User: The target is phosphopantetheine adenylyltransferase from Halobacteria: MNVALGGTFDPVHDGHLALFARAFELGDVTVGLTSDELAPKTRHVDRYVRPFEERKRDLLDELEPLAEEHDREFEIRTLTEPTGIATEPGFDVLIVSPETKDGGARINEIREERGLPPLDIEVVDHVPAEDGKRISSTRIVRGEIDRHGNLTPDRDGREATRPDADGA

The starting minibinder is: SLLSEAQIEEVFRIMDEDPALTRRMKDANYDGNHEDMQRAAREFVAKHSDRLGDNPRKVEFLIMLMLMMDPDD

The predicted pose of the binder on its target:
């Protein structure tokens, strides 16, 4: 009934919405939102990440209609370290993506050490962008795609086209 | 938490101060090379042991988990 997931969500995109929708199907949701100190430490690509309060405001705007649609409750908790909320008692499910699945297994190692039951690790597949690659926040920030995964052809002025568009 | 808030903050400060080794850990994780990632994390802890030495295996595990749970997606 109690579902956990975490992230930086800068910006929120359709891939994240798929994670949220699945979480609300399963139960009430606690979303861990990375602090401004944690977010740059976890990221492979160095890029600007908006301040926590801006990210939280946008995250609330995305979560509220989904929670209402599914007749569920949610809360946002600050993550200051990577084990976050997922090593606390009272959670049943951890939502992950394919690339964070192994981190979910490590969370369950910590839970075992603490005498907690393992979380059910729910893997939600990526949402593909128009070019068949996954939607990611970094691609949006770089101007390759919008939040729905549509290619943004005027990003450098010239280069992005839809994968199947001839002459467009 | 595996570590106190103060210990986590110190890890973060050292990562900022040692960008080359931090980059190596992040690149190894991105490439799926978990053996090299673990070696780099152990090197990080050993190199900075005067500031991180109380629980070197816990610090190593925290760093590994932090990178594997990359929330950029």

Where do they meet?

Expert: The binder's first two helices face the target stretch from Glu37 to Asp46. Its fourth helix lies against target Pro82, Gly103 and Ile107, and its acidic tail reaches target His16 and Arg134. All structures and binding outcomes here come from computation, not measurement.

User: What does Asp70Gln + Pro71Leu do to the binder?

Expert: Asp70 rests on target Thr42, which Pro71 only grazes. Computed binding is essentially unchanged, so the starting design stays. Gln70 keeps the Thr42 contact and Leu71 reaches target Glu99, apparently for no net benefit.

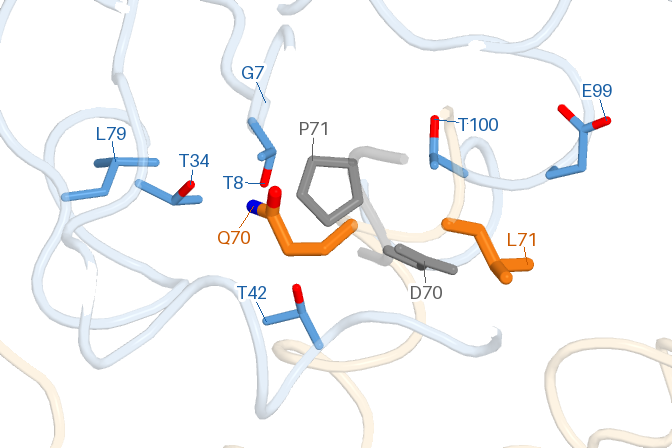
Asp70Gln + Pro71Leu near target Thr42 and Glu99, with old side chains gray, new ones orange and target residues blue. Throughout, dashed lines are the polar contacts of just the one model drawn; the text counts only contacts that most of the models share.

User: And Met66Phe + Asp70Pro?

Expert: Met66 touches target Leu38, Lys41, Thr42 and Pro82, and Asp70 touches Thr42. Computed binding goes up sharply, making this the best design so far. The binder shifts: Phe66 retains only Thr42, Pro70 meets target Glu99 and Thr100, and binder Phe61 and Met64 settle onto Pro82. The new seating may explain the gain, but neither mutation can be credited alone.

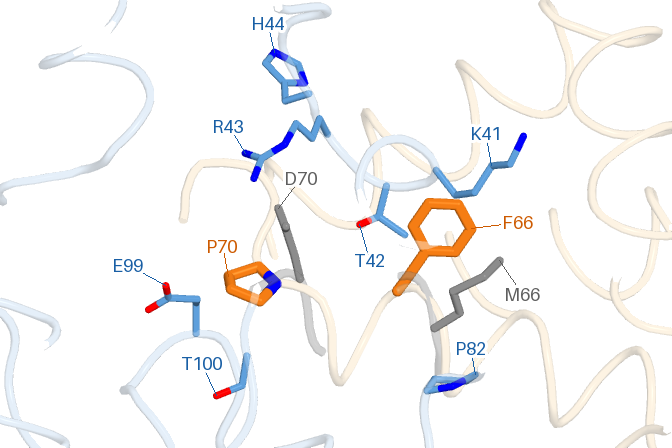
Met66Phe + Asp70Pro with target Thr42, Pro82, Glu99 and Thr100.

User: What about Gln7Glu + Met69Phe?

Expert: Gln7 has no lasting contact, while Met69 now lies against target Thr34, Leu38 and Thr42. This mutant is expected to be a stronger binder, and both mutations carry forward. Phe69 keeps those neighbors and adds target Gly7, Leu79 and Pro82, so the ring probably fills this largely nonpolar pocket better, though it is not tested alone.

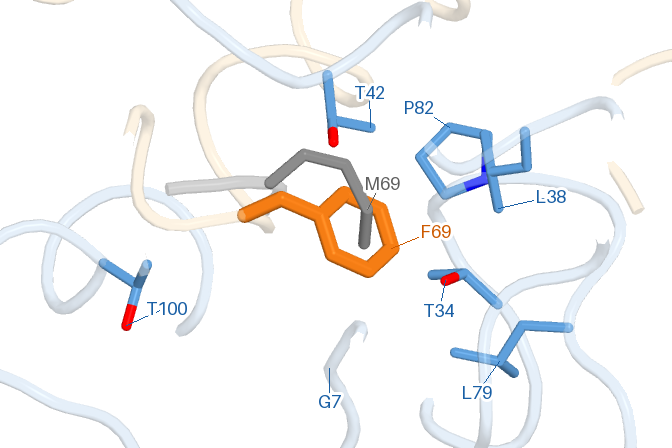
Met69Phe among target Thr34, Leu38, Leu79 and Pro82.

User: How does Ile8Tyr + Met64Arg fare?

Expert: Ile8 touches target Glu81, and Met64 sits among target Pro82, Thr83, Arg106 and Ile107. The mutant heavily underperforms the best design so far in silico. Tyr8 moves to target Thr80, while Arg64 trades Arg106 and Ile107 for target Ile110. A positive charge may suit this greasy patch beside Arg106 poorly.

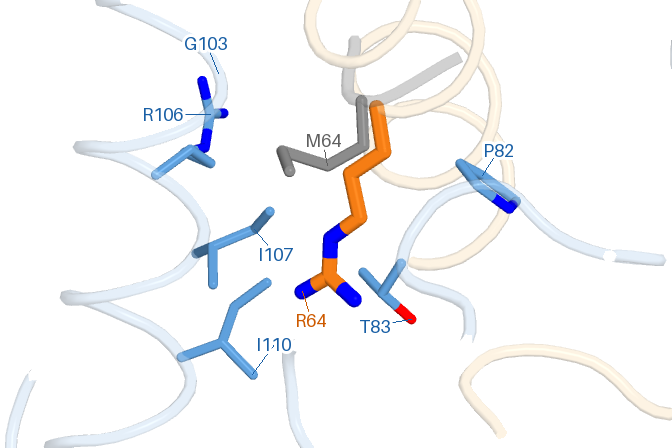
Met64Arg beside target Pro82, Arg106, Ile107 and Ile110.

User: And Phe12Leu + Tyr30Thr?

Expert: Phe12 covers target Glu37, Leu38 and Lys41, and Tyr30 leans on target His44. By the model, this mutant is far less likely to bind. Leu12 reaches only Lys41, and Thr30 hydrogen-bonds to His44. That bond seemingly cannot replace the lost aromatic surface.

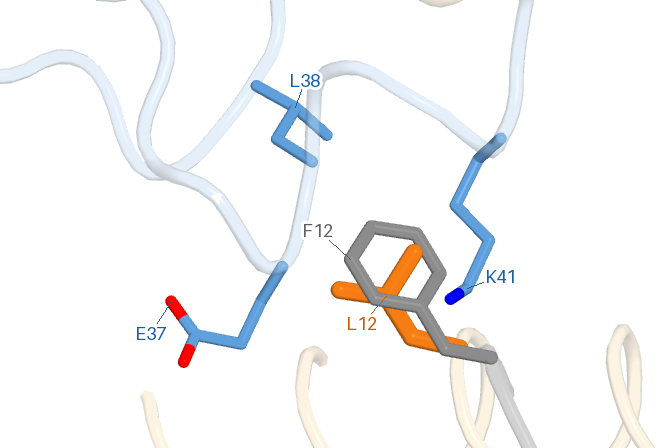
Phe12Leu with target Glu37, Leu38 and Lys41.

User: What about Phe12Asp + Phe66Tyr?

Expert: Phe12 covers that same patch, while Phe66 now just brushes target Lys41. Computed binding goes down steeply. Asp12 forms a salt bridge with Lys41, but binder Asp16 loses its own, and Tyr66 stays marginal. The likely cost is giving up nonpolar contact merely to swap salt bridges.

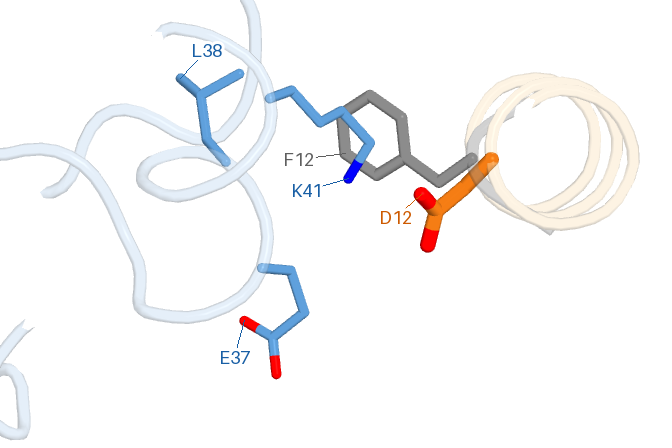
Phe12Asp with target Glu37, Leu38 and Lys41.

User: What happens with Ile8Thr + Asp73Gln?

Expert: Ile8 meets target Glu81, and Asp73 hydrogen-bonds to target His13, His16 and Ser137. A weaker binder is expected. Thr8 hardly reaches the target, and Gln73 keeps backbone bonds to His16 and Ser137 but loses His13. Either loss could be responsible.

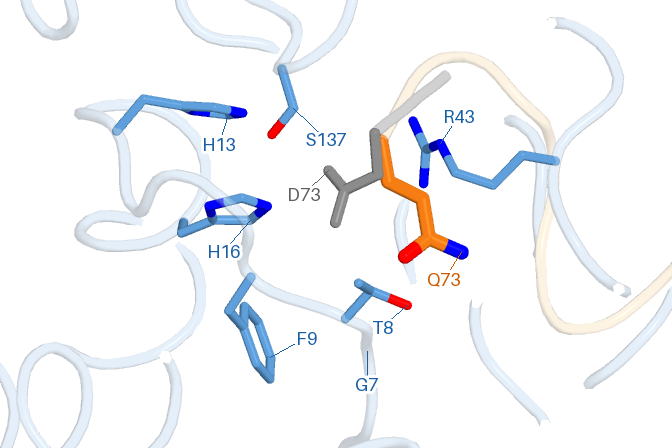
Asp73Gln near target His13, His16 and Ser137.

User: And Met64Leu + Leu65Tyr?

Expert: Met64 occupies the patch around target Pro82 and Ile107, and Leu65 touches target Lys41, Thr42 and Pro82. The pair underperforms in silico by a wide margin. Leu64 keeps the same partners, while Tyr65 hydrogen-bonds to the target backbone at Leu38 and Lys41. Binder Ile8, Met15 and Lys26 lose contacts, suggesting that the bulkier tyrosine unseats neighboring helices.

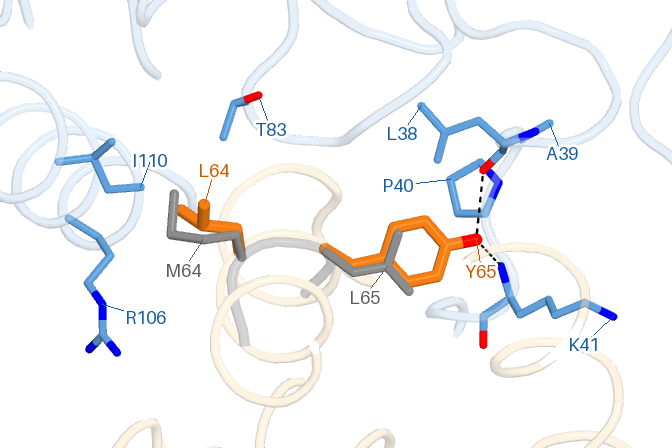
Met64Leu + Leu65Tyr with target Leu38, Lys41, Thr83 and Arg106.

User: How about Met68Ile + Phe69Ser?

Expert: Met68 touches target Pro82, Gly103 and Ile107, and Phe69 fills its pocket. Computed binding goes down. Ile68 loses Ile107, and Ser69 retains only target Thr42, probably leaving the pocket underfilled.

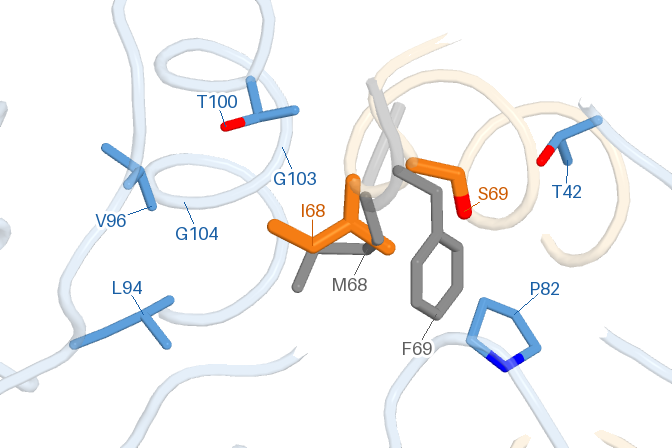
Met68Ile + Phe69Ser near target Thr42, Pro82 and Gly103.

User: And Phe12Pro + Asp72His?

Expert: Phe12 lies over target Glu37, Leu38 and Lys41, and Asp72 touches target Thr138. The mutant is much less likely to bind, by the model. It cannot be placed reliably, so its contacts are unknown. Proline may disrupt the first helix as well as removing the ring.

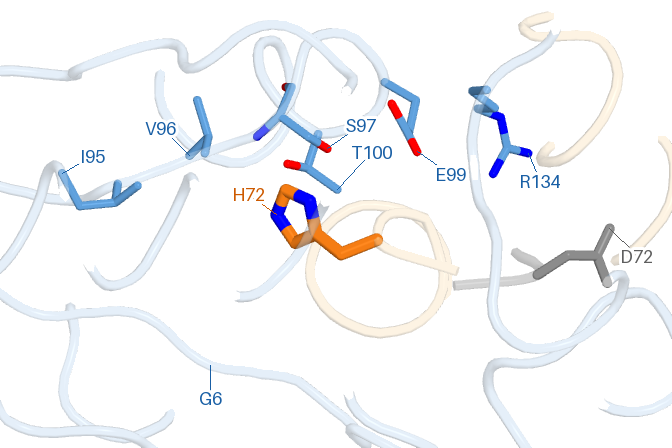
Asp72His, overlaid on the earlier design's pose, near target Ser97, Glu99 and Arg134.

User: What does Ser1Asn + Phe66Trp do?

Expert: Ser1 rests against target Glu81, and Phe66 skims target Lys41. This mutant underperforms in silico. Asn1 adds a backbone hydrogen bond to Glu81, and Trp66 presses on target Lys41 and Thr42. However, binder Ile8 loses Glu81 and binder Lys26 loses its bond to target Pro40, which may outweigh the additions.

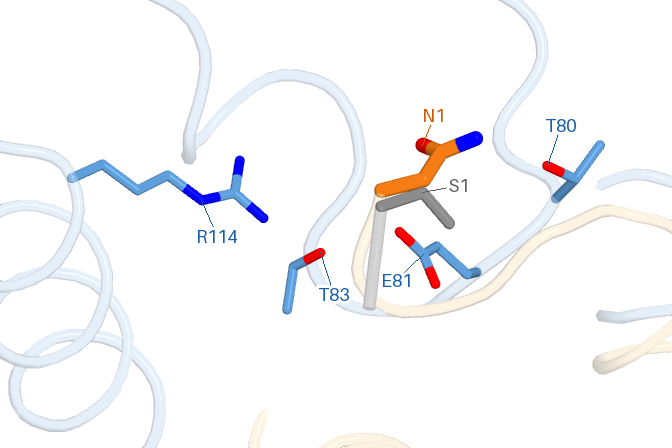
Ser1Asn beside target Thr80, Glu81 and Thr83.

User: And Arg23His + Asp72Phe?

Expert: Arg23 hydrogen-bonds to the backbone of target His44, and Asp72 touches target Thr138. The result is expected to be a weaker binder. His23 only grazes target Asp46, Phe72 turns toward target Leu19 and Val96, and binder Pro71 also loses its backbone bond to His44. A looser hold on that loop is a plausible cause.

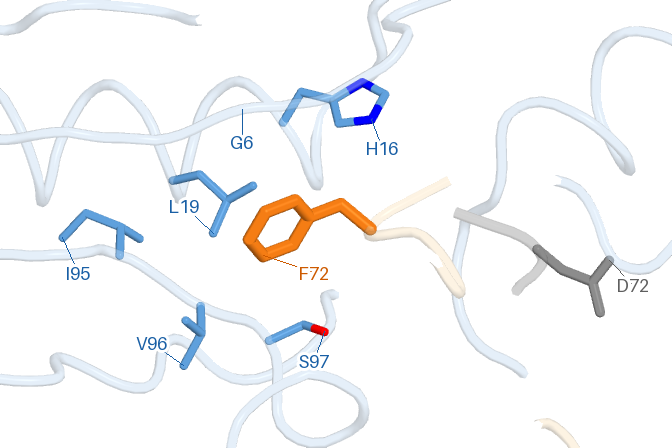
Asp72Phe near target Leu19 and Val96, with the old binder overlaid on the new pose.

User: What about Ser1Arg + Pro71Phe?

Expert: Ser1 touches target Glu81, and Pro71 lies against target His44, bonded backbone to backbone. Computed binding goes down. Arg1 stays on Glu81 without forming a salt bridge, while Phe71 leaves His44 for target Glu99. Proline may help hold the tail against His44 in this pose.

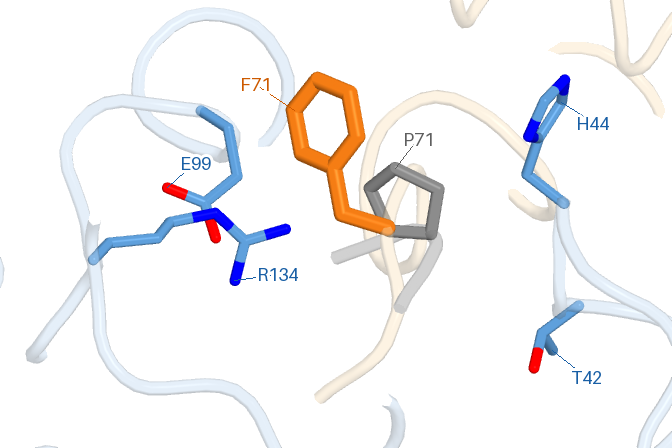
Pro71Phe with target His44 and Glu99.

User: And Glu60Arg + Met64Phe?

Expert: Glu60 forms a salt bridge with target Arg106, which borders Met64's patch. By the model, the mutant is about equally likely to bind, and it is not kept. Arg60 pairs with target Glu113 instead, and Phe64 keeps methionine's partners while adding target Ile110. The patch seems to tolerate another nonpolar side chain.

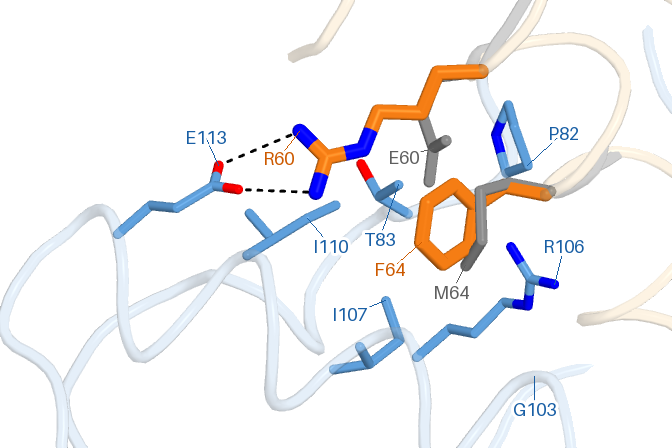
Glu60Arg + Met64Phe near target Arg106, Ile110 and Glu113.

User: How does Lys58Leu + Pro70Asp fare?

Expert: Lys58 makes no persistent contact, and Pro70 touches target Glu99 and Thr100. This mutant outperforms in silico and becomes the best design so far. The restored Asp70 forms a salt bridge with target Arg134, as does binder Asp72, perhaps outweighing repulsion from nearby Glu99. Leu58 has no steady contact either, so any contribution from it is unexplained.

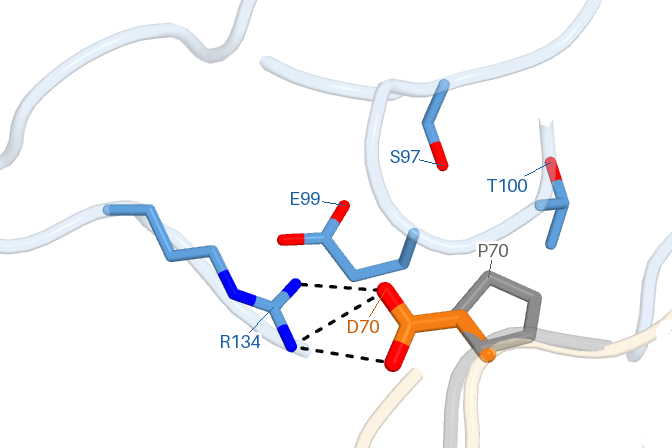
Pro70Asp beside target Glu99, Thr100 and Arg134.

User: And Asp16Asn + Phe69His?

Expert: Asp16 pairs with the charge of target Lys41, and Phe69 touches target Thr34, Leu38, Thr42, Leu79 and Pro82. The mutant is less likely to bind, by the model. Asn16 offers Lys41 only a hydrogen bond, and His69 keeps just Thr42 and Pro82. Both the lost charge and the smaller, more polar ring could matter.

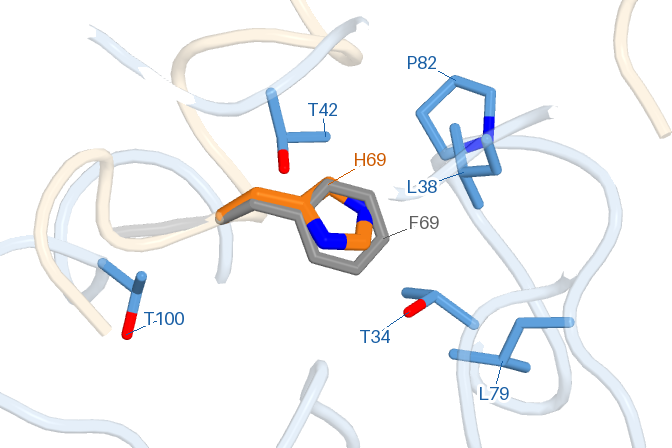
Phe69His among target Leu38, Thr42, Leu79 and Pro82.

User: Which design is best overall?

Expert: The one carrying Gln7Glu + Lys58Leu + Met66Phe + Met69Phe, with position 70 back to aspartate. It has a confidently predicted interface and is expected to be a much stronger binder than the start.

Its sequence is: SLLSEAEIEEVFRIMDEDPALTRRMKDANYDGNHEDMQRAAREFVAKHSDRLGDNPRLVEFLIMLFLMFDPDD

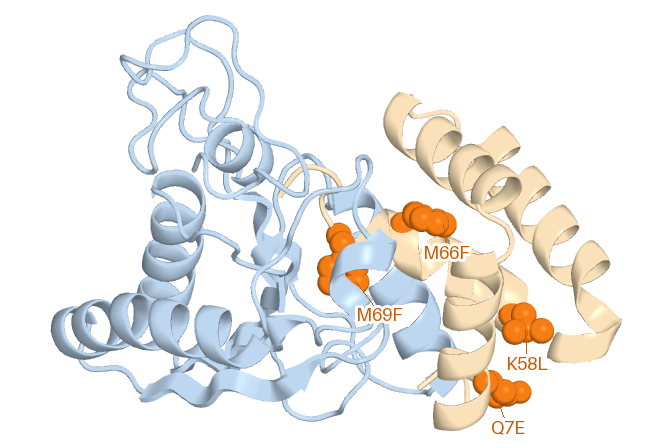
The final complex, with the target pale blue, the binder pale orange and side chains that differ from the start as orange spheres.

User: What does this target want from a binder?

Expert: Mutations come in pairs here, so individual roles are inferred. The predictions favor phenylalanine at binder position 12, over target Leu38 and Lys41, and at 69, in the pocket lined by target Leu38, Leu79 and Pro82. They also favor nonpolar side chains along the fourth helix: methionine or phenylalanine at 64, with Leu65, Phe66 and Met68.

Around that core, they favor binder Ile8 against target Glu81, binder Asp16 paired with target Lys41, and binder Arg23 and Pro71 holding the backbone of target His44. Aspartates at binder positions 70, 72 and 73 appear to suit the target's Arg134, His13 and His16.

They disfavor smaller or polar replacements at 12 and 69, proline within the first helix, arginine at 64, and extra bulk at 65 or 66, where new local contacts come with losses elsewhere in the interface.